Changing a nanobody against a Methylopila DUF3168 protein

The target is a DUF3168 domain-containing protein from unclassified Methylopila: MSAELALQRHVVAALRSAPGVTSLVPATNIADEHGRPERFPAIRLGESASFPADLDESFHDLVSFDVVVWSASAGTGEAKTIAAAIRAALPVGIWRVPGLRHCRAKIAGQHVTRDAAKDTVRAVVAFDVVAQS

The starting nanobody, numbered sequentially along its chain: EVQLAESGGGLVEPGGSLRLSCAASGRTSGIQRIGWGRQAPGKQRELVATINSKGTIKYVDSVKGRFTISRDNAKNTVYLQMNSLKPEDTAVYYCNALFRTRGHRLAQSWGQGTQVTVSS

This is the structural model for those sequences.
């Protein structure tokens, strides 16, 4: 199983089991699904990519992926609050991911966009993870 | 996006030397790691030398002591000095860059490649 898939499964499971997240977004609305959600607020996995992390000992992958908050609130406050809960549930440092020997995660950045035509807000939390299989 | 252009390949006898150049253009400020890979006939492409944004240099064991990677940040150019070349170094050599997009996600680029042939 690829590091990318193992991390995707871990992230969804961790968010669904974190009370700080599920008090804001129902666990059933946290998923790896493309496109706009039918119900708000929602958490979705965004785009991802995987690269060799290092030349020596070549068992390491660098996985770059997004976690996307969708909000239908008038302002950005709900999306930002949910993003903070995501960061608390997926902290920087060592992650214990089934199927991987070692994972070290960092937050690469966060940004918020508004879609005025659809009256929605997205907050994107970007992660980098070095994963040893 | 980052565009990469390689030059400097050619035919050389065993024990000889070549110097490859890679010019980077586009959004080069986002480059996190740059280096060289190679693809020998019938083999998968492998990275052989890299420099990251902190200046850390790494090589695969098969080229350590023979290849030297360097960069000129002012020219956005990376070099691979290849000494003591062996027939098993015969490959197409590609420049590779790992860079950060505007959305913070990582992406990579490969150049078009330059042929290195080590033959009697």
């Amino acid at each position: 199983m690829s590091a990318e898939l193992a991390l995707q499964r871990h992230v969804v499971a961790a968010l669904r089991s974190a009370p700080g997240v599920t008090s804001l977004v129902p666990a059933t609305n946290i998923a790896d699904e493309h496109g706009r959600p039918e119900r708000f607020p929602a958490i979705r996995l965004g785009e991802s990519a995987s690269f060799p992390a290092d030349l020596d000992e070549s068992f390491h992958d660098l996985v770059s992926f997004d976690v996307v908050v969708w909000s239908a609130s008038a302002g950005t406050g709900e999306a930002k609050t949910i993003a903070a809960a995501i960061r608390a549930a997926l902290p920087v440092g060592i992650w214990r991911v089934p199927g991987l020997r070692h994972c070290r995660a960092k937050i690469a950045g966060q940004h918020v966009t508004r879609d005025a035509a659809k009256d929605t807000v997205r907050a994107v939390v970007a992660f980098d993870v070095v994963a040893q299989s | 996006e980052v565009q990469l252009a390689e030059s400097g390949g050619g035919l050389v006898e065993p024990g000889g030397s070549l110097r490859l150049s890679c010019a980077a253009s586009g959004r080069t400020s986002g480059i996190q790691r740059i280096g060289w890979g190679r693809q020998a006939p019938g083999k998968q492409r492998e990275l052989v030398a890299t420099i990251n944004s902190k200046g850390t240099i790494k090589y695969v064991d098969s080229v350590k002591g023979r290849f030297t990677i360097s960069r000129d940040n002012a020219k956005n150019t990376v070099y691979l000095q290849m000494n003591s070349l062996k027939p098993e170094d015969t490959a197409v050599y590609y420049c590779n860059a790992l860079f950060r997009t505007r959305g913070h996600r990582l992406a990579q680029s490969w150049g078009q490649g330059t042929q290195v042939t080590v033959s009697s």

All structures and binding outcomes here come from computer prediction, and none has been measured.

Do R105→L and A107→M, both in the binder's CDR3, improve the fit to the target? No, predicted binding worsens. R105 forms a salt bridge with target E47. Leucine lies against target E47, S48, A49 and S64 but has no charge to offer, which may be the cost. M107, like the alanine, only grazes target F51, while binder H104 shifts from target A108 and G109 to A126. The starting design remains the template.

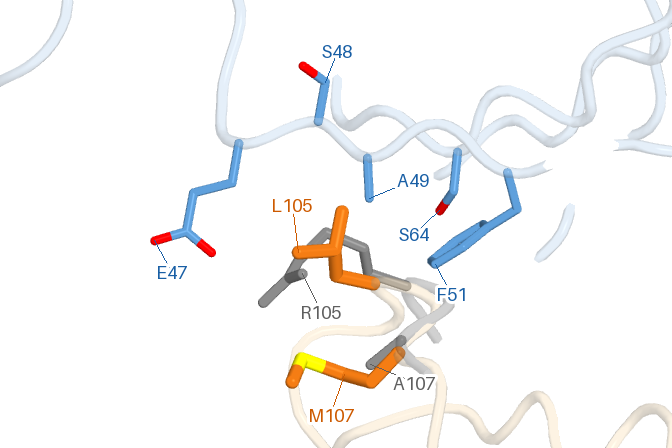
R105→L and A107→M near target E47, A49, F51 and S64, with old side chains gray, new ones orange and target residues blue. Each close-up shows one of several predicted models, with close polar atoms joined by dashes; the text goes by what most predictions agree on, which may be fewer bonds.

After T50→Y in CDR2 and Q108→L in CDR3, does binding go down? Yes, it is predicted to fall, and both changes are dropped. Binder position 50 still rests on target L55, and position 108 on target F51. Binder R105 gains contact with target D66, but binder R33 loses its hydrogen bond to the backbone of target A53. These small shifts do not clearly explain the decline.

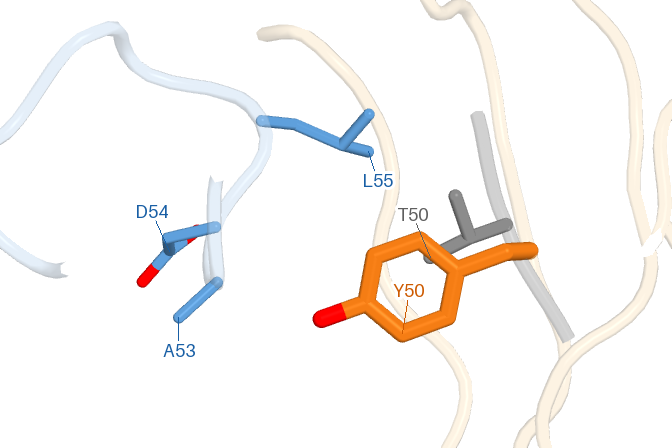
T50→Y beside target A53, D54 and L55.

True or false: T50→I with H104→F makes very little difference to binding? False; predicted binding improves, and this becomes the template. Isoleucine gives target L55 a fully nonpolar neighbor, and binder V60 now joins it there. In CDR3, phenylalanine keeps the histidine's contacts with target A108 and G109 and extends to Q110. Better hydrophobic packing at either site could be responsible. The bond from binder R33 to target A53 disappears here too, so its loss seems tolerable.

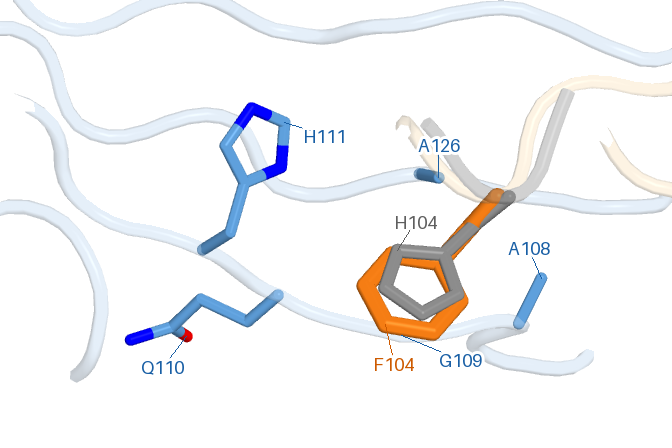
H104→F beside target A108, G109, Q110 and H111.

Is the variant with K58→H and L106→Y a stronger binder? No, it is predicted to be far weaker, with no reliable placement on the target, so the template stays. In CDR2, K58 pairs with target D54, a salt bridge that a shorter, mostly neutral histidine would struggle to make. In CDR3, L106 nestles among target F51, L62 and S64, where tyrosine may be too bulky. Either change could be at fault.

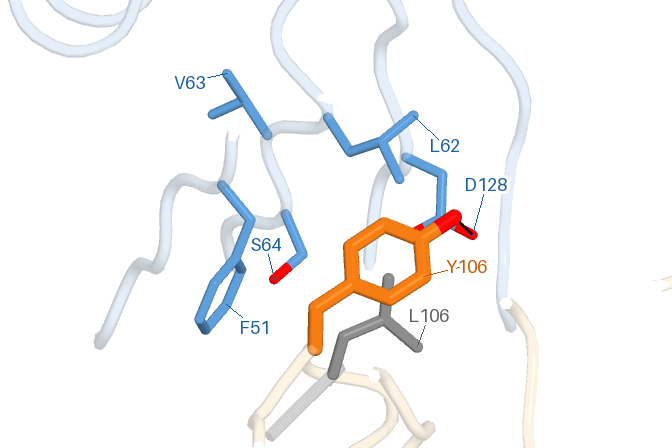
L106→Y among target F51, L62 and S64.

Would L98→I and R105→N in CDR3 hurt the binder's grip? Yes, the modelled grip weakens sharply, and neither is kept. Isoleucine touches target F51 as leucine does. Asparagine replaces the arginine's packing on target E47 and S64 with hydrogen bonds to the E47 backbone and to D66, and binder R100 no longer sits near the like-charged target K106. Those apparent gains do not rescue the design. A short, neutral side chain may serve this acidic patch poorly, though the altered branching at 98 could also matter.

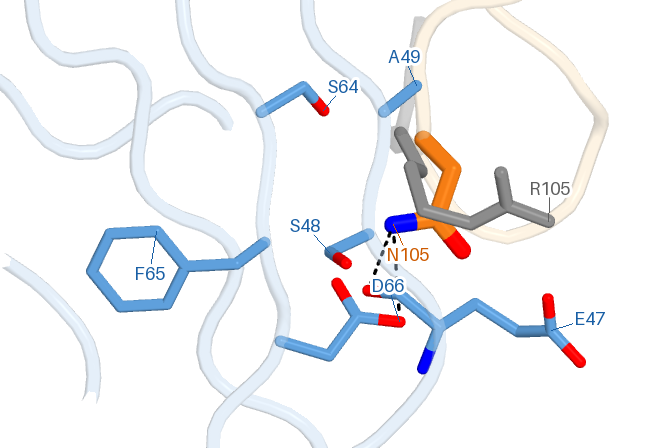
R105→N near target E47, S64 and D66.

Do R33→F and I50→T give the target a stronger partner than the template? No, a much weaker one is predicted, with no dependable bound position, and the pair is discarded. R33, in CDR1, donates a hydrogen bond to the backbone of target P52, which a phenylalanine side chain cannot do. Threonine at 50 already sits against target L55 in the starting design, so suspicion falls mainly on the loss of arginine.

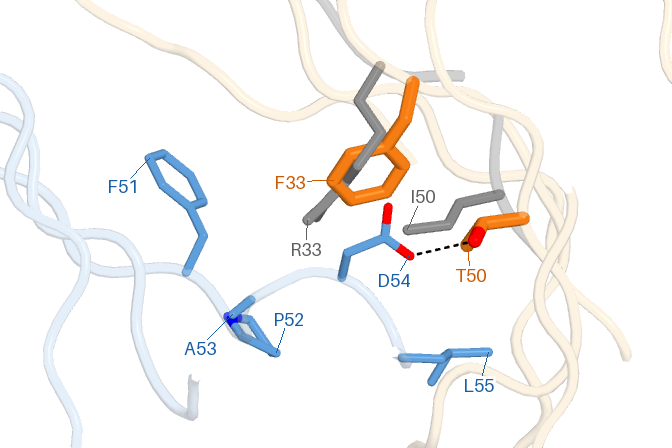
R33→F and I50→T along target F51, P52, A53, D54 and L55.

Does the interface fit better with F104→L and L106→V? No, predicted binding is far worse, with no trustworthy docking, and the template stands. Leucine lacks the flat ring that F104 lays over target A108, G109 and Q110. Valine is shorter than L106 and may not span target F51, L62 and S64. Its branching close to the main chain might also disturb the backbone hydrogen bond from binder 106 to target S64.

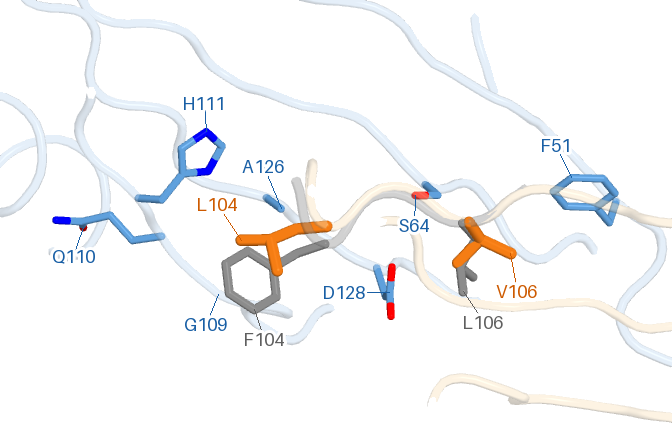
F104→L and L106→V near target F51, S64, G109 and Q110.

Does binding drop after I57→T and A107→E? No, it is predicted to rise, and this variant becomes the template. Binder position 57, in CDR2, has no lasting contact with the target as either residue, and position 107 merely brushes target F51 before and after. Binder L47, in the framework, gains packing against target P52. The contacts offer little explanation, so the benefit may be indirect, perhaps through how the loops sit.

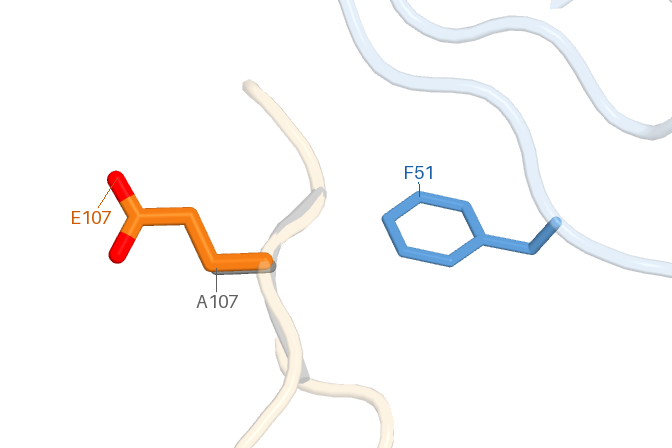
A107→E beside target F51.

Is it true that G103→I and R105→Y leave binding much the same? No, predicted binding deteriorates, and both are set aside. In the current template, R105 forms salt bridges with target E47 and D66. Tyrosine keeps the packing on E47 but loses both charge pairs, a plausible cause. G103 skims target D66, H111 and A126, whereas the larger isoleucine skims only D66. Binder F104 also slips off target A108.

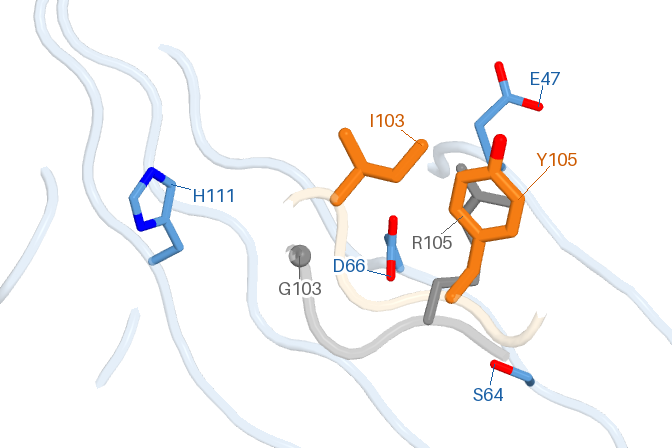
R105→Y and G103→I near target E47, S64, D66 and H111.

Do R33→G and G103→R make a stronger binder? No, the prediction is far weaker and settles on no convincing complex, so the template is unchanged. Glycine removes the side chain that bonds to the backbone of target P52, and it may loosen CDR1. At binder 103, a long, charged arginine replaces a glycine lying close to target H111 and could crowd that spot. The two effects cannot be separated.

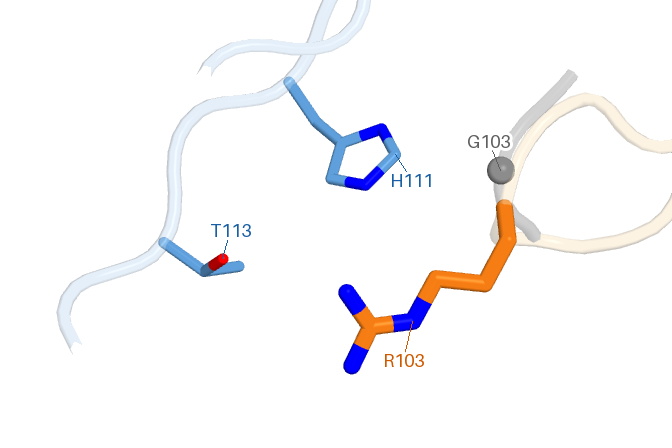
G103→R near target H111 and T113.

Would F104→L with L106→T loosen the binder's hold? Yes, greatly in the prediction, which again finds no secure placement, and neither change is kept. F104 now covers the target from A108 through H111, a stretch that leucine may cover less well. Threonine is short like valine and also brings a hydroxyl toward the nonpolar target F51 and L62. Because this trial shares F104→L with the valine one, it cannot show which position matters more.

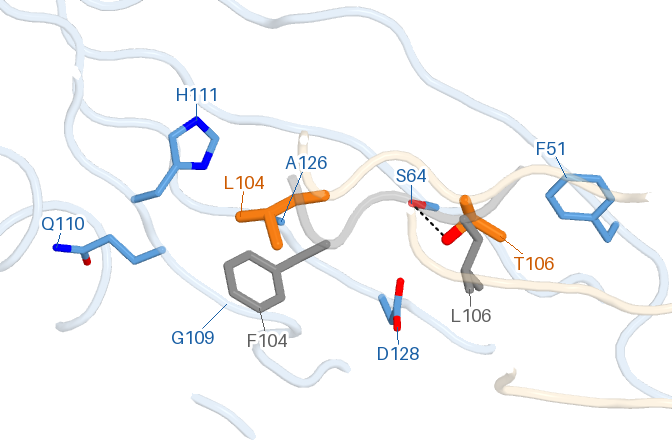
F104→L and L106→T near target F51, S64, Q110 and H111.

Compared with the template, do Y59→A and F104→W offer the target a stronger partner? No, a weaker one is predicted, and both are dropped. Tryptophan retains target A108 and G109 but gives up Q110 and H111, so the bigger ring actually reaches less of the strand. In CDR2, Y59 only grazes target L55 and D56, and alanine just L55. A poorer fit at 104 is plausible, though the tyrosine may also support the binder's own fold.

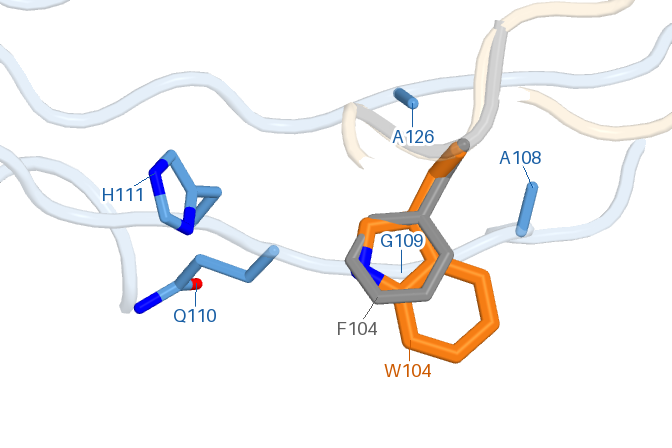
F104→W beside target A108, G109, Q110 and H111.

Do R33→H and R105→A make the two surfaces a better match? No, predicted binding falls steeply, no credible bound arrangement emerges, and the template is retained. Histidine can donate a hydrogen bond but may be too short to reach the backbone of target P52. Alanine cannot pair with target E47 or D66. Two polar anchors are altered at once, so neither can be blamed alone.

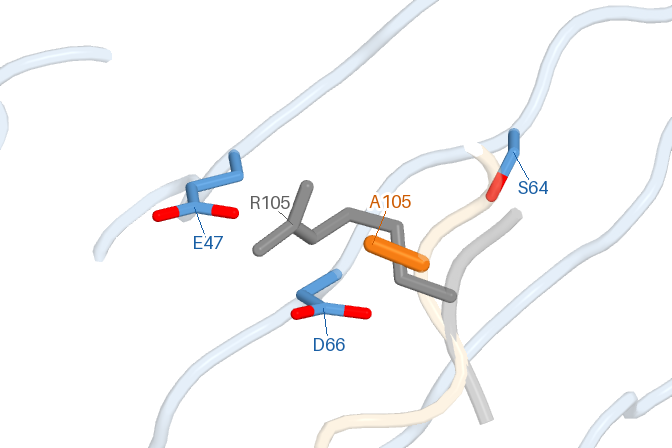
R105→A near target E47, S64 and D66.

With F104→L and R105→D, does binding go down? Yes, by a wide margin in the prediction, and the variant, which has no reliable placement, is discarded. Aspartate puts a negative charge where arginine pairs with target E47 and D66, probably turning attraction into repulsion. Leucine again removes the ring that lies along target A108 to H111.

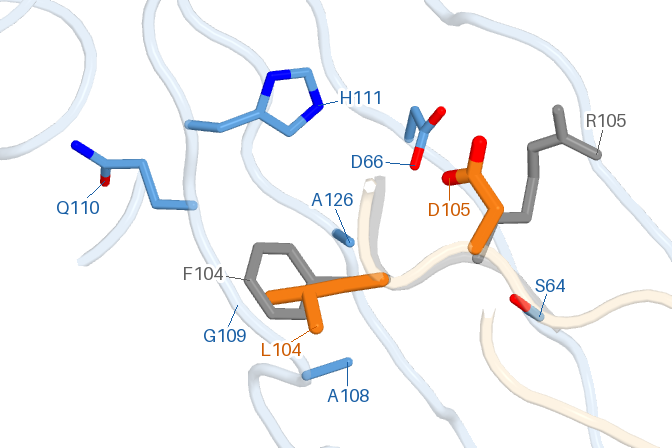
R105→D and F104→L, with the variant laid onto the earlier design's pose, near target D66, A108, G109, Q110 and H111.

True or false: R105→G and L106→N barely affect binding? False; predicted binding deteriorates severely, the binder's position becomes uncertain, and the template stays. Glycine gives up the salt bridges to target E47 and D66 and makes CDR3 more flexible. Asparagine is close to leucine in size but polar, so it probably suits target F51 and L62 poorly, even though its backbone could in principle still bond to target S64.

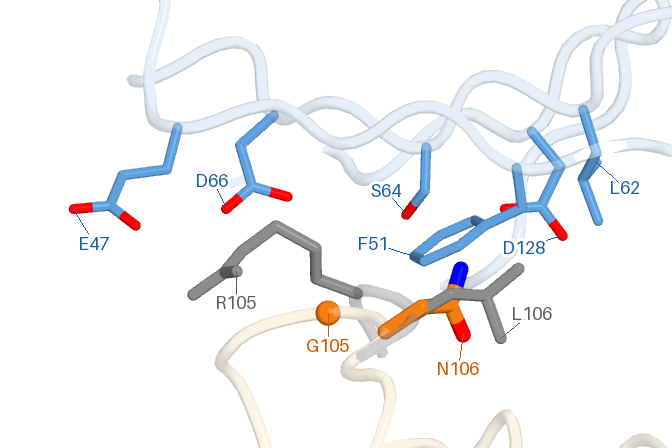
L106→N and R105→G, with the variant laid onto the earlier design's pose, near target E47, F51, L62, S64 and D66.

Is the variant with G30→S and G103→T a stronger binder? Yes, it is predicted to be stronger, and it becomes the template. Binder position 30, in CDR1, has no consistent target contact either way. Threonine at 103 packs against target H111, which glycine only skims. That contact may explain the gain, but replacing either glycine could also steady its loop.

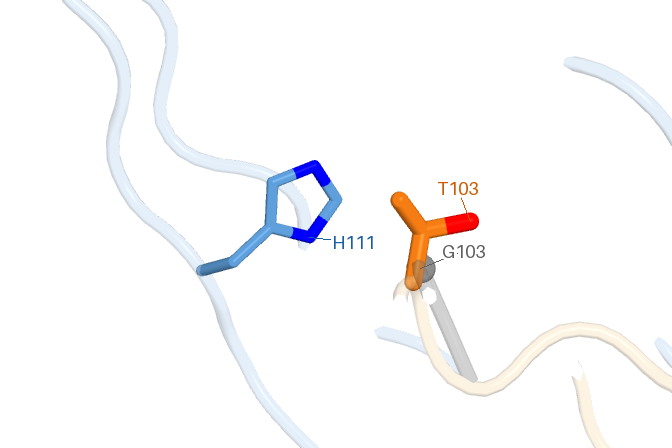
G103→T beside target H111.

This variant is the best overall, carrying G30→S, T50→I, I57→T, G103→T, H104→F and A107→E. It is predicted to bind far better than the starting design, although its modelled interface is only moderately certain.

Its sequence is: EVQLAESGGGLVEPGGSLRLSCAASGRTSSIQRIGWGRQAPGKQRELVAIINSKGTTKYVDSVKGRFTISRDNAKNTVYLQMNSLKPEDTAVYYCNALFRTRTFRLEQSWGQGTQVTVSS

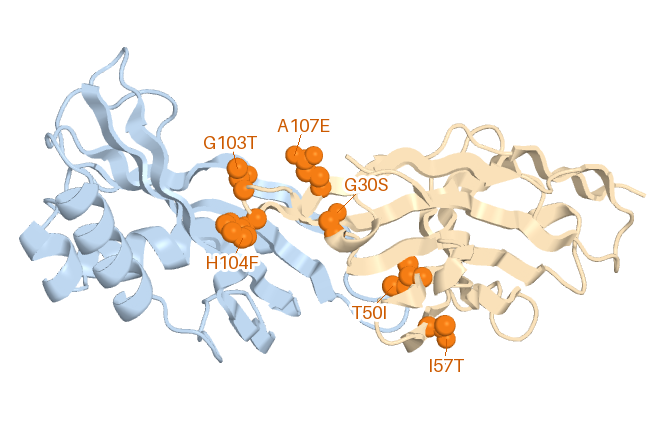
The final complex, with the target pale blue, the binder pale orange and the side chains that differ from the start as orange spheres.

What does this target want from a binder? The predictions favor a CDR3 that lies across its strands. That means a compact threonine at binder 103 against target H111, phenylalanine at 104 over target A108 to Q110, and leucine at 106 on target L62 and S64, with a backbone hydrogen bond to S64. Arginine is favored at binder 105, by the acidic target E47, although its salt bridges come and go and only packing remains in the final model. Binder L98 and Q108 cover target F51, and binder R100 pairs with target D128.

Along the target's loop, the predictions favor nonpolar side chains around L55, supplied by binder L47, I50 and V60. They also retain binder R33 for the backbone of target P52, and binder K58 for target D54. Binder D61 sits near the like-charged target E57, a possible weakness that no trial tests.

The predictions disfavor replacing binder R33, R105 or L106, and swapping F104 for leucine or tryptophan. Every trial pairs two changes, so these preferences are inferences from recurring patterns, and no single change has been tested alone.